# A nanobody on an ABC transporter, edit by edit

The surface this nanobody covers is a mostly helical patch of a bacterial ABC transporter. Small alanines and a leucine lie among polar and charged side chains, and backbone groups at the end of one helix offer hydrogen bonds.

Target sequence: MPATPVLRVHRLTKTYASGSRTLTVLRDVSFAVAEGETCAIVGPSGSGKTTLLGLCAGLDDPTEGTVELCGIDLGPLSEDARAEVRNRYVGFVFQTFQLIPTLTALENVMVPAELRGETGVLDHARALLEQVGLGDRLDHYPAQLSGGEQQRVALARAFINRPTILFADEPTGNLDDETGTAIERLIFDLNRAAGTTLVIVTHDLDLARRTGRIIRLKGGRVVSDEPTAVSGAVQDEPVEEGPVEERSVAS

Starting nanobody: EVQLLESGGGEVQPGGSLRLSCAASGFTISLYPMSWYRQAPGKQREWVSTILFNGLTKYAESVKGRFTISRDNAKNTLYLQMSSLRAEDTAVYYCARYNILGGDFENPAGYDVWGQGTLVTVKP

Co-folded model of the target and the binder:
Amino acid sequence: MPATPVLRVHRLTKTYASGSRTLTVLRDVSFAVAEGETCAIVGPSGSGKTTLLGLCAGLDDPTEGTVELCGIDLGPLSEDARAEVRNRYVGFVFQTFQLIPTLTALENVMVPAELRGETGVLDHARALLEQVGLGDRLDHYPAQLSGGEQQRVALARAFINRPTILFADEPTGNLDDETGTAIERLIFDLNRAAGTTLVIVTHDLDLARRTGRIIRLKGGRVVSDEPTAVSGAVQDEPVEEGPVEERSVAS
Amino acid sequence: EVQLLESGGGEVQPGGSLRLSCAASGFTISLYPMSWYRQAPGKQREWVSTILFNGLTKYAESVKGRFTISRDNAKNTLYLQMSSLRAEDTAVYYCARYNILGGDFENPAGYDVWGQGTLVTVKP
């Protein structure tokens, strides 16, 4: 019996109307993601990557087709029910961080958990922020944080409700190379520690190759869906923190 | 102060069972991945099992099916239920708190808090 996927997308189509014209952004997209799998969705600007991610996360409705999250078909749900599914099962990280500027780092992380009425939210949020390296920044507002620090807050927030699946939309696109590499490592470290399913949307093929599977979009269609040739099956070798080598010699 | 304290070790006959406990203080164990390690005389410290944030468990191939890791959040305590014990399971058993920046669970450098250990001896 094949395992039930955490995410199942079936013949997904998204069309926008603008006056007398229509624009089809996604065309008959199908794939499934298994529990614990890491997957990248890649493609050029305008390929529909971000639209696809938003549909998978239940942030928007498809024109045709279905999305199932954790065995739950999102289509027949009311908006309130979709929001409950998102709050319970989904973590999300955005390129632009999406922090509430009038809340501290700690308060930003707590917001999704406060909707569930949980006890111990403060201790959990503090532990997450400490684990992402921000133990000394709990009371800082987003304006007081670097881009990398803001993304660490966003990652902690994404994990507060212990999601089953994390969606990351260009998570390092606003970051310099060094900071971006550190955030990428943190995403995979959190995924490992939490046991989550991970779906990353990116144009960065080096990031995509760190996942176990790459789905390529072009013109709103899936044009390939293959295991990564250099996926996480390659064991890390101990490497000195010396000079940067060719990428074939790193990790 | 963050501390881990193992207990429950002892001598047991082959095929027997033991349950190890690891009491945590100074932090909440459900907020960190937690692991058991062991070290036999003259050998390197060896990963045994990990329990993740979400409660998923992972086991070394040598103990899979015989050992069960669990935790009791109300008691802030990690457990290792060991059954079908063999002579090669003789070791000092340690619990450890995983640092999420620490890489593979099998790498002991990735753990930031260790207990003092409890000895398990399986007699021939």

Every structure and binding outcome here is computed, with nothing measured in a lab. Numbering runs sequentially along each chain, not by an antibody scheme.

The nanobody starts with all three binding loops engaged. CDR1 lies against target H124, A127 and Q131 and reaches A193, CDR2 meets A193 and A194, and CDR3 spans Q131, L190, R192 and A193. Each design is built from and compared with the current lead, initially this starting nanobody.

## 1. Positions 100 and 105

Does a design with I to H at position 100 and F to E at position 105 outperform the current lead?

Prediction: No, it underperforms badly.

In CDR3, I100 rests against target Q131, L190 and A193, and F105 against target R192. The variant cannot be placed reliably on the target. Trading nonpolar side chains for polar ones probably costs packing, though either edit could be responsible.

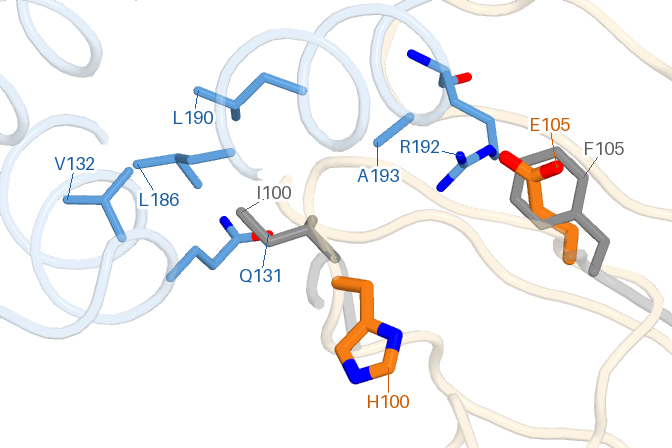
H100 and E105 laid onto the earlier pose near target Q131, L190, R192 and A193, with old side chains gray, new ones orange and target residues blue. Only one of the repeated predictions is pictured each time, with dashes for its possible hydrogen bonds; the text goes by what most predictions agree on, which may be fewer bonds.

## 2. Positions 31 and 100

Do L to Y at position 31 and I to Y at position 100 reduce affinity?

Prediction: Yes, affinity seems to fall sharply.

Binder L31, in CDR1, lies against target H124 and A127. With both tyrosines in place, no convincing complex emerges. A ring may be too bulky for the space I100 fills, but the edits are not tested separately.

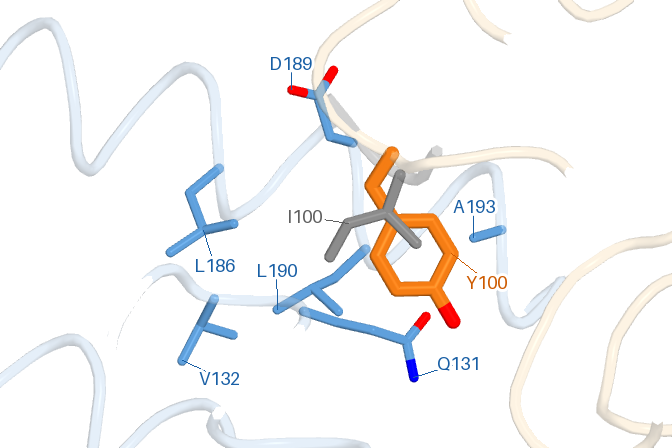
I to Y at position 100, laid onto the earlier pose beside target Q131, L190 and A193.

## 3. Positions 32 and 100

Is affinity gained or lost with Y to L at position 32 and I to Y at position 100?

Prediction: A great deal is lost.

Binder Y32 and I100 both touch target Q131, and replacing them leaves no dependable binding position. Every variant so far removes I100, which casts suspicion on that loss without proving it the cause.

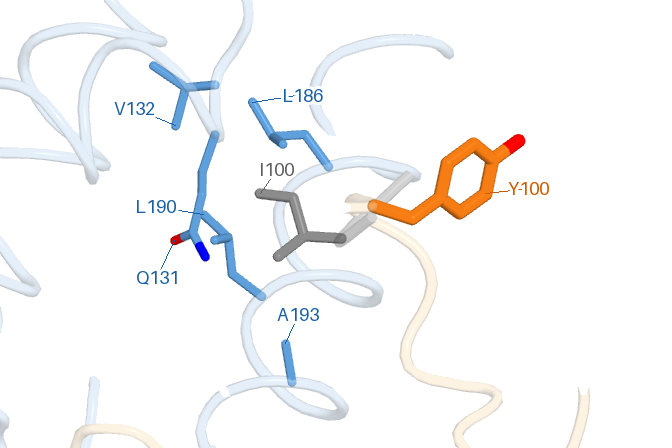
I to Y at position 100, with target Q131, V132, L186, L190 and A193.

## 4. Positions 31 and 53

Do L to Y at position 31 and F to L at position 53 help, hurt or make no difference?

Prediction: They help greatly.

Binder Y31 keeps the contacts with target H124 and A127 and the backbone hydrogen bond to Q131, and its longer side chain also reaches D123. In CDR2, L53 does what phenylalanine did, nestling against target A193 and A194 and bonding backbone to backbone with A193.

Wider helix coverage or an easier fit over the alanines could explain the gain. Both edits carry forward in the current lead.

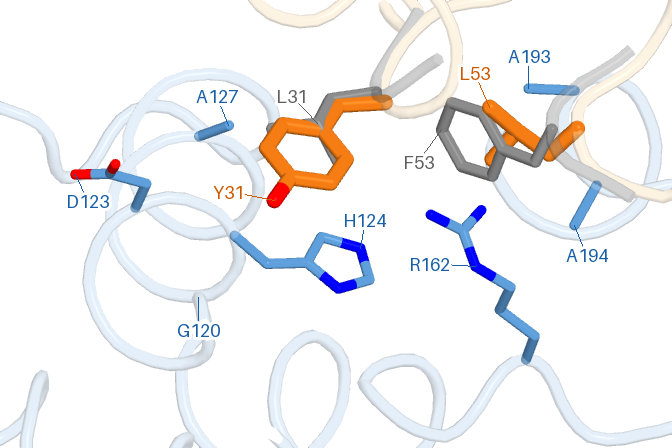
The new Y31 and L53, with target D123, H124, A127, A193 and A194.

## 5. Positions 53 and 100

Does a design with L to F at position 53 and I to L at position 100 beat the current lead?

Prediction: No, it underperforms.

Binder L100 keeps target Q131 and L190 but trades A193 for D189. The restored F53 holds its contacts and adds a backbone hydrogen bond to target R162, while binder N54 loses its packing and backbone bond with target A194. Both edits stay nonpolar, so shape is the likelier problem.

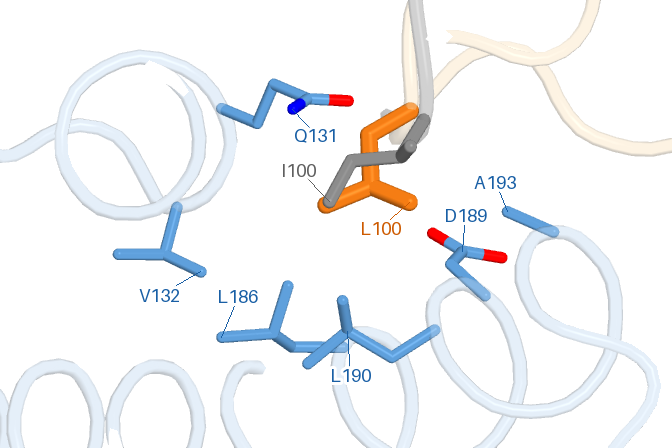
I to L at position 100, with target Q131, D189, L190 and A193.

## 6. Position 32

Does Y to R at position 32 reduce affinity?

Prediction: Yes, affinity seems to decrease.

The CDR1 tyrosine sits against target Q131, whereas arginine only grazes it. A flat ring probably gives the glutamine a better packing surface than a flexible, charged chain does. Y32 stays.

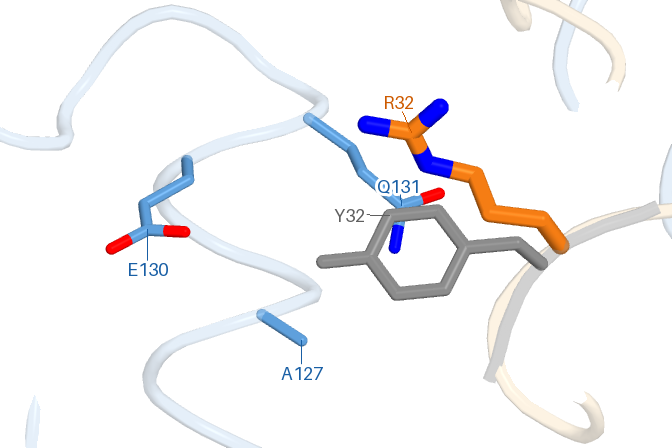
Y to R at position 32, beside target A127, E130 and Q131.

## 7. Position 33

Does the binder gain or lose affinity with P to V at position 33?

Prediction: It gains affinity.

Both CDR1 side chains touch target A193. Elsewhere, binder N54 loses a backbone bond to target A194, and framework R71 comes near target R162, another positive charge. These contacts do not explain the gain, though removing proline's rigid ring may let the loop settle differently. V33 joins the current lead.

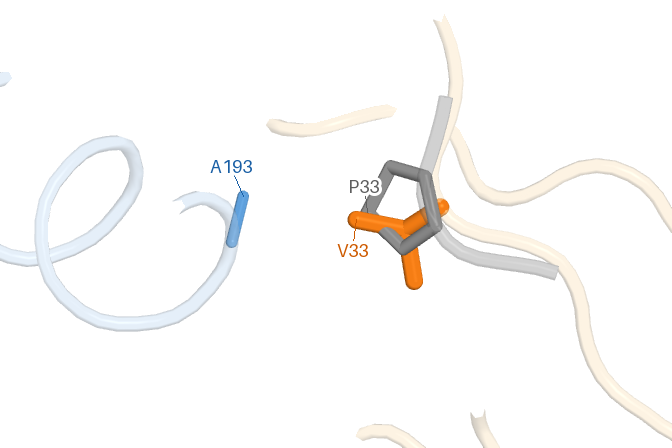
P to V at position 33, next to target A193.

## 8. Position 56

Is L to S at position 56 helpful, harmful or neutral?

Prediction: Neutral.

L56, in CDR2, only brushes target G195. Serine makes no lasting contact, and the binder shifts on the target. There seems to be little here to lose, and the current lead keeps L56.

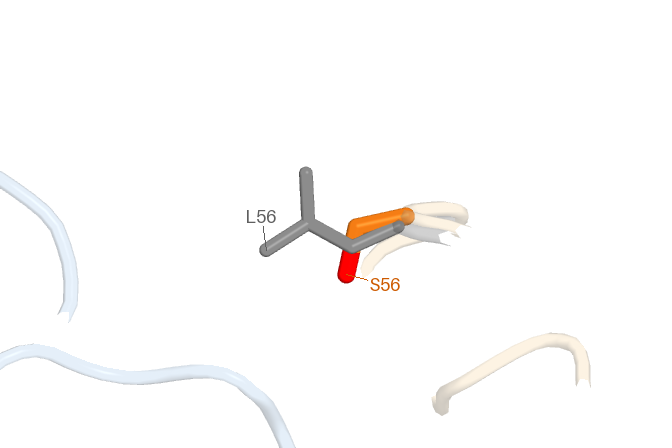
L to S at position 56, with the old binder laid onto the new pose.

## 9. Positions 31 and 53

Does a design with Y to F at position 31 and L to V at position 53 outperform the current lead?

Prediction: No, it falls short.

In the current lead, binder Y31 hydrogen-bonds to the backbone of target G120. Phenylalanine keeps the packing but lacks the hydroxyl for that bond. The shorter V53 holds target A193 but loses A194 and the backbone bond to R162, and the pose moves. Either set of losses could matter.

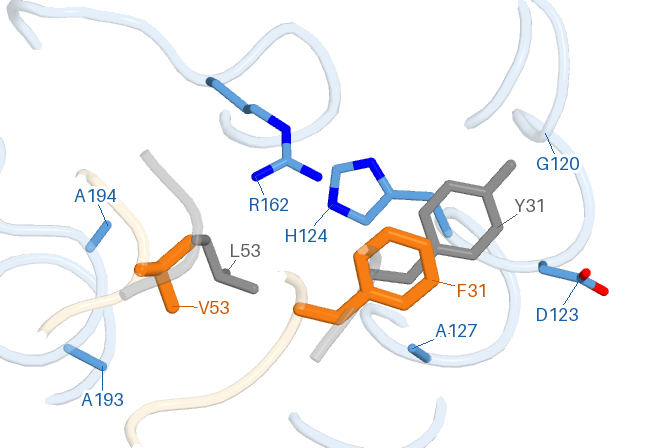
The new F31 and V53, with target G120, H124, R162, A193 and A194.

## 10. Positions 99 and 110

Do N to K at position 99 and G to S at position 110 weaken binding?

Prediction: No, affinity seems to increase.

Neither CDR3 position is in steady contact with the target, before or after. However, binder L101 now meets target V132, and the backbone of binder G102 hydrogen-bonds to target D189. One or both edits may act indirectly by shaping the loop. Both enter the current lead.

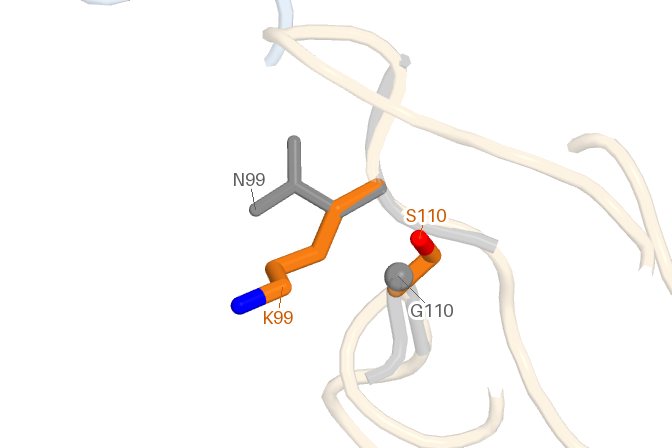
N to K at position 99 and G to S at position 110 on the binder.

## 11. Position 52

Is affinity gained or lost with L to W at position 52?

Prediction: It drops steeply.

L52, in CDR2, makes only glancing contact with target R192, A193 and G195, yet with tryptophan no credible pose appears. The large double ring probably has no room at the helix end. Light contact need not mean spare space.

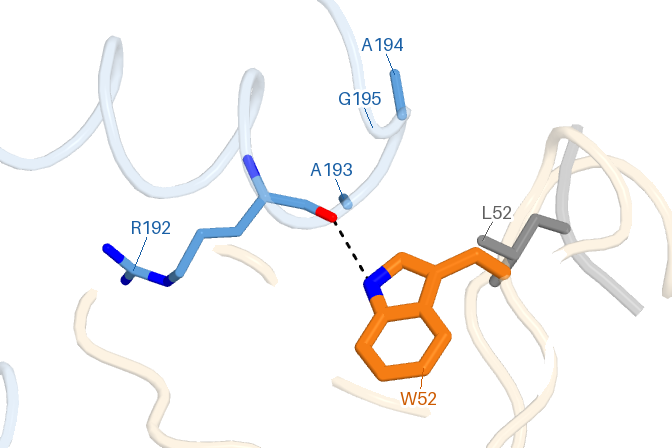
L to W at position 52, with target R192, A193, A194 and G195.

## 12. Position 56

Does L to V at position 56 help, hurt or change nothing?

Prediction: It is about neutral.

Valine gives up leucine's faint touch on target G195. As with serine, this suggests that the side chain contributes little. The current lead is unchanged.

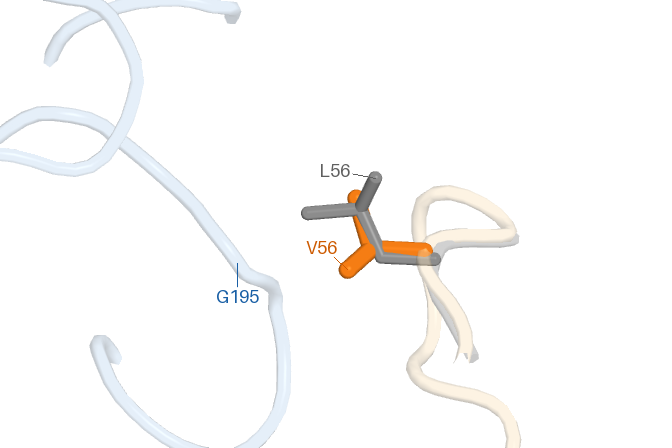
L to V at position 56, near target G195.

## 13. Positions 54 and 100

Does a design with N to L at position 54 and I to R at position 100 outdo the current lead?

Prediction: No, it does far worse.

Binder N54 hydrogen-bonds to the backbone of target A194 and G195, which a leucine side chain cannot do. Arginine brings length and charge to where I100 meets target Q131, D189, L190 and A193. Despite the nearby acidic D189, the variant has no reliable pose, and either edit may be at fault.

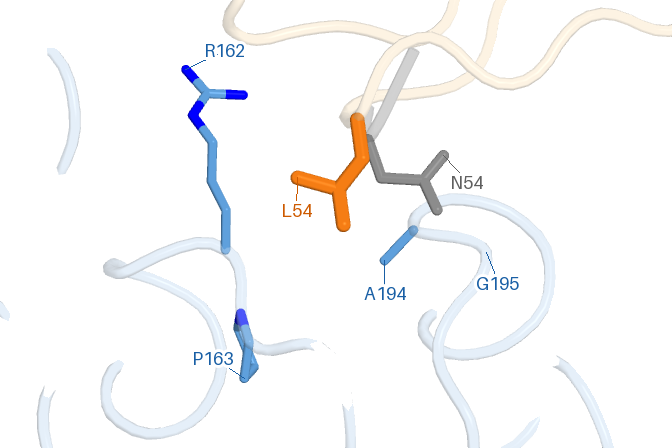
N to L at position 54, laid onto the earlier pose beside target R162, P163, A194 and G195.

## 14. Positions 53 and 100

Do L to F at position 53 and I to Y at position 100 reduce affinity?

Prediction: Yes, it seems to plunge.

Binder L53 and I100 both touch target A193, and with rings at both positions no trustworthy complex forms. Earlier designs dock with F53, while none with Y100 docks convincingly, so the tyrosine is the likelier cause.

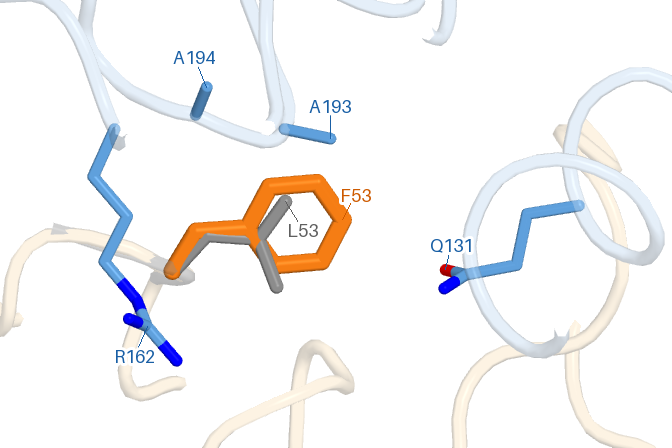
L to F at position 53, with target Q131, R162, A193 and A194.

## What this target wants

The best overall is design 10, predicted to bind far better than the start, with a confidently modelled interface. It carries Y31, V33, L53, K99 and S110.

Final sequence: EVQLLESGGGEVQPGGSLRLSCAASGFTISYYVMSWYRQAPGKQREWVSTILLNGLTKYAESVKGRFTISRDNAKNTLYLQMSSLRAEDTAVYYCARYKILGGDFENPASYDVWGQGTLVTVKP

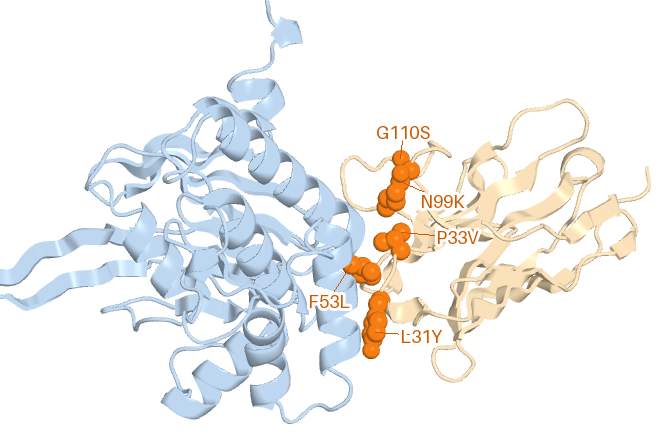
The final complex, with the target pale blue, the binder pale orange and side chains that differ from the start as orange spheres.

In CDR1, the predictions favor aromatic rings along the helix: Y31 against target D123, H124 and A127, and Y32 against Q131. They prefer valine to proline at position 33, beside target A193.

In CDR2, they favor a medium nonpolar side chain, L53, over target A193 and A194, with polar N54 bonding to the target backbone. In CDR3, they favor compact, branched I100 against target Q131, L190 and A193, and F105 against target R192. K99 and S110 together may help the loop reach target V132 and D189. The preferences in this paragraph, like that for Y31, rest on paired edits.

Position 56 appears to tolerate leucine, serine or valine. The predictions argue against tryptophan at 52, arginine at 32 and, most consistently, designs that put a ring or a charge in place of I100.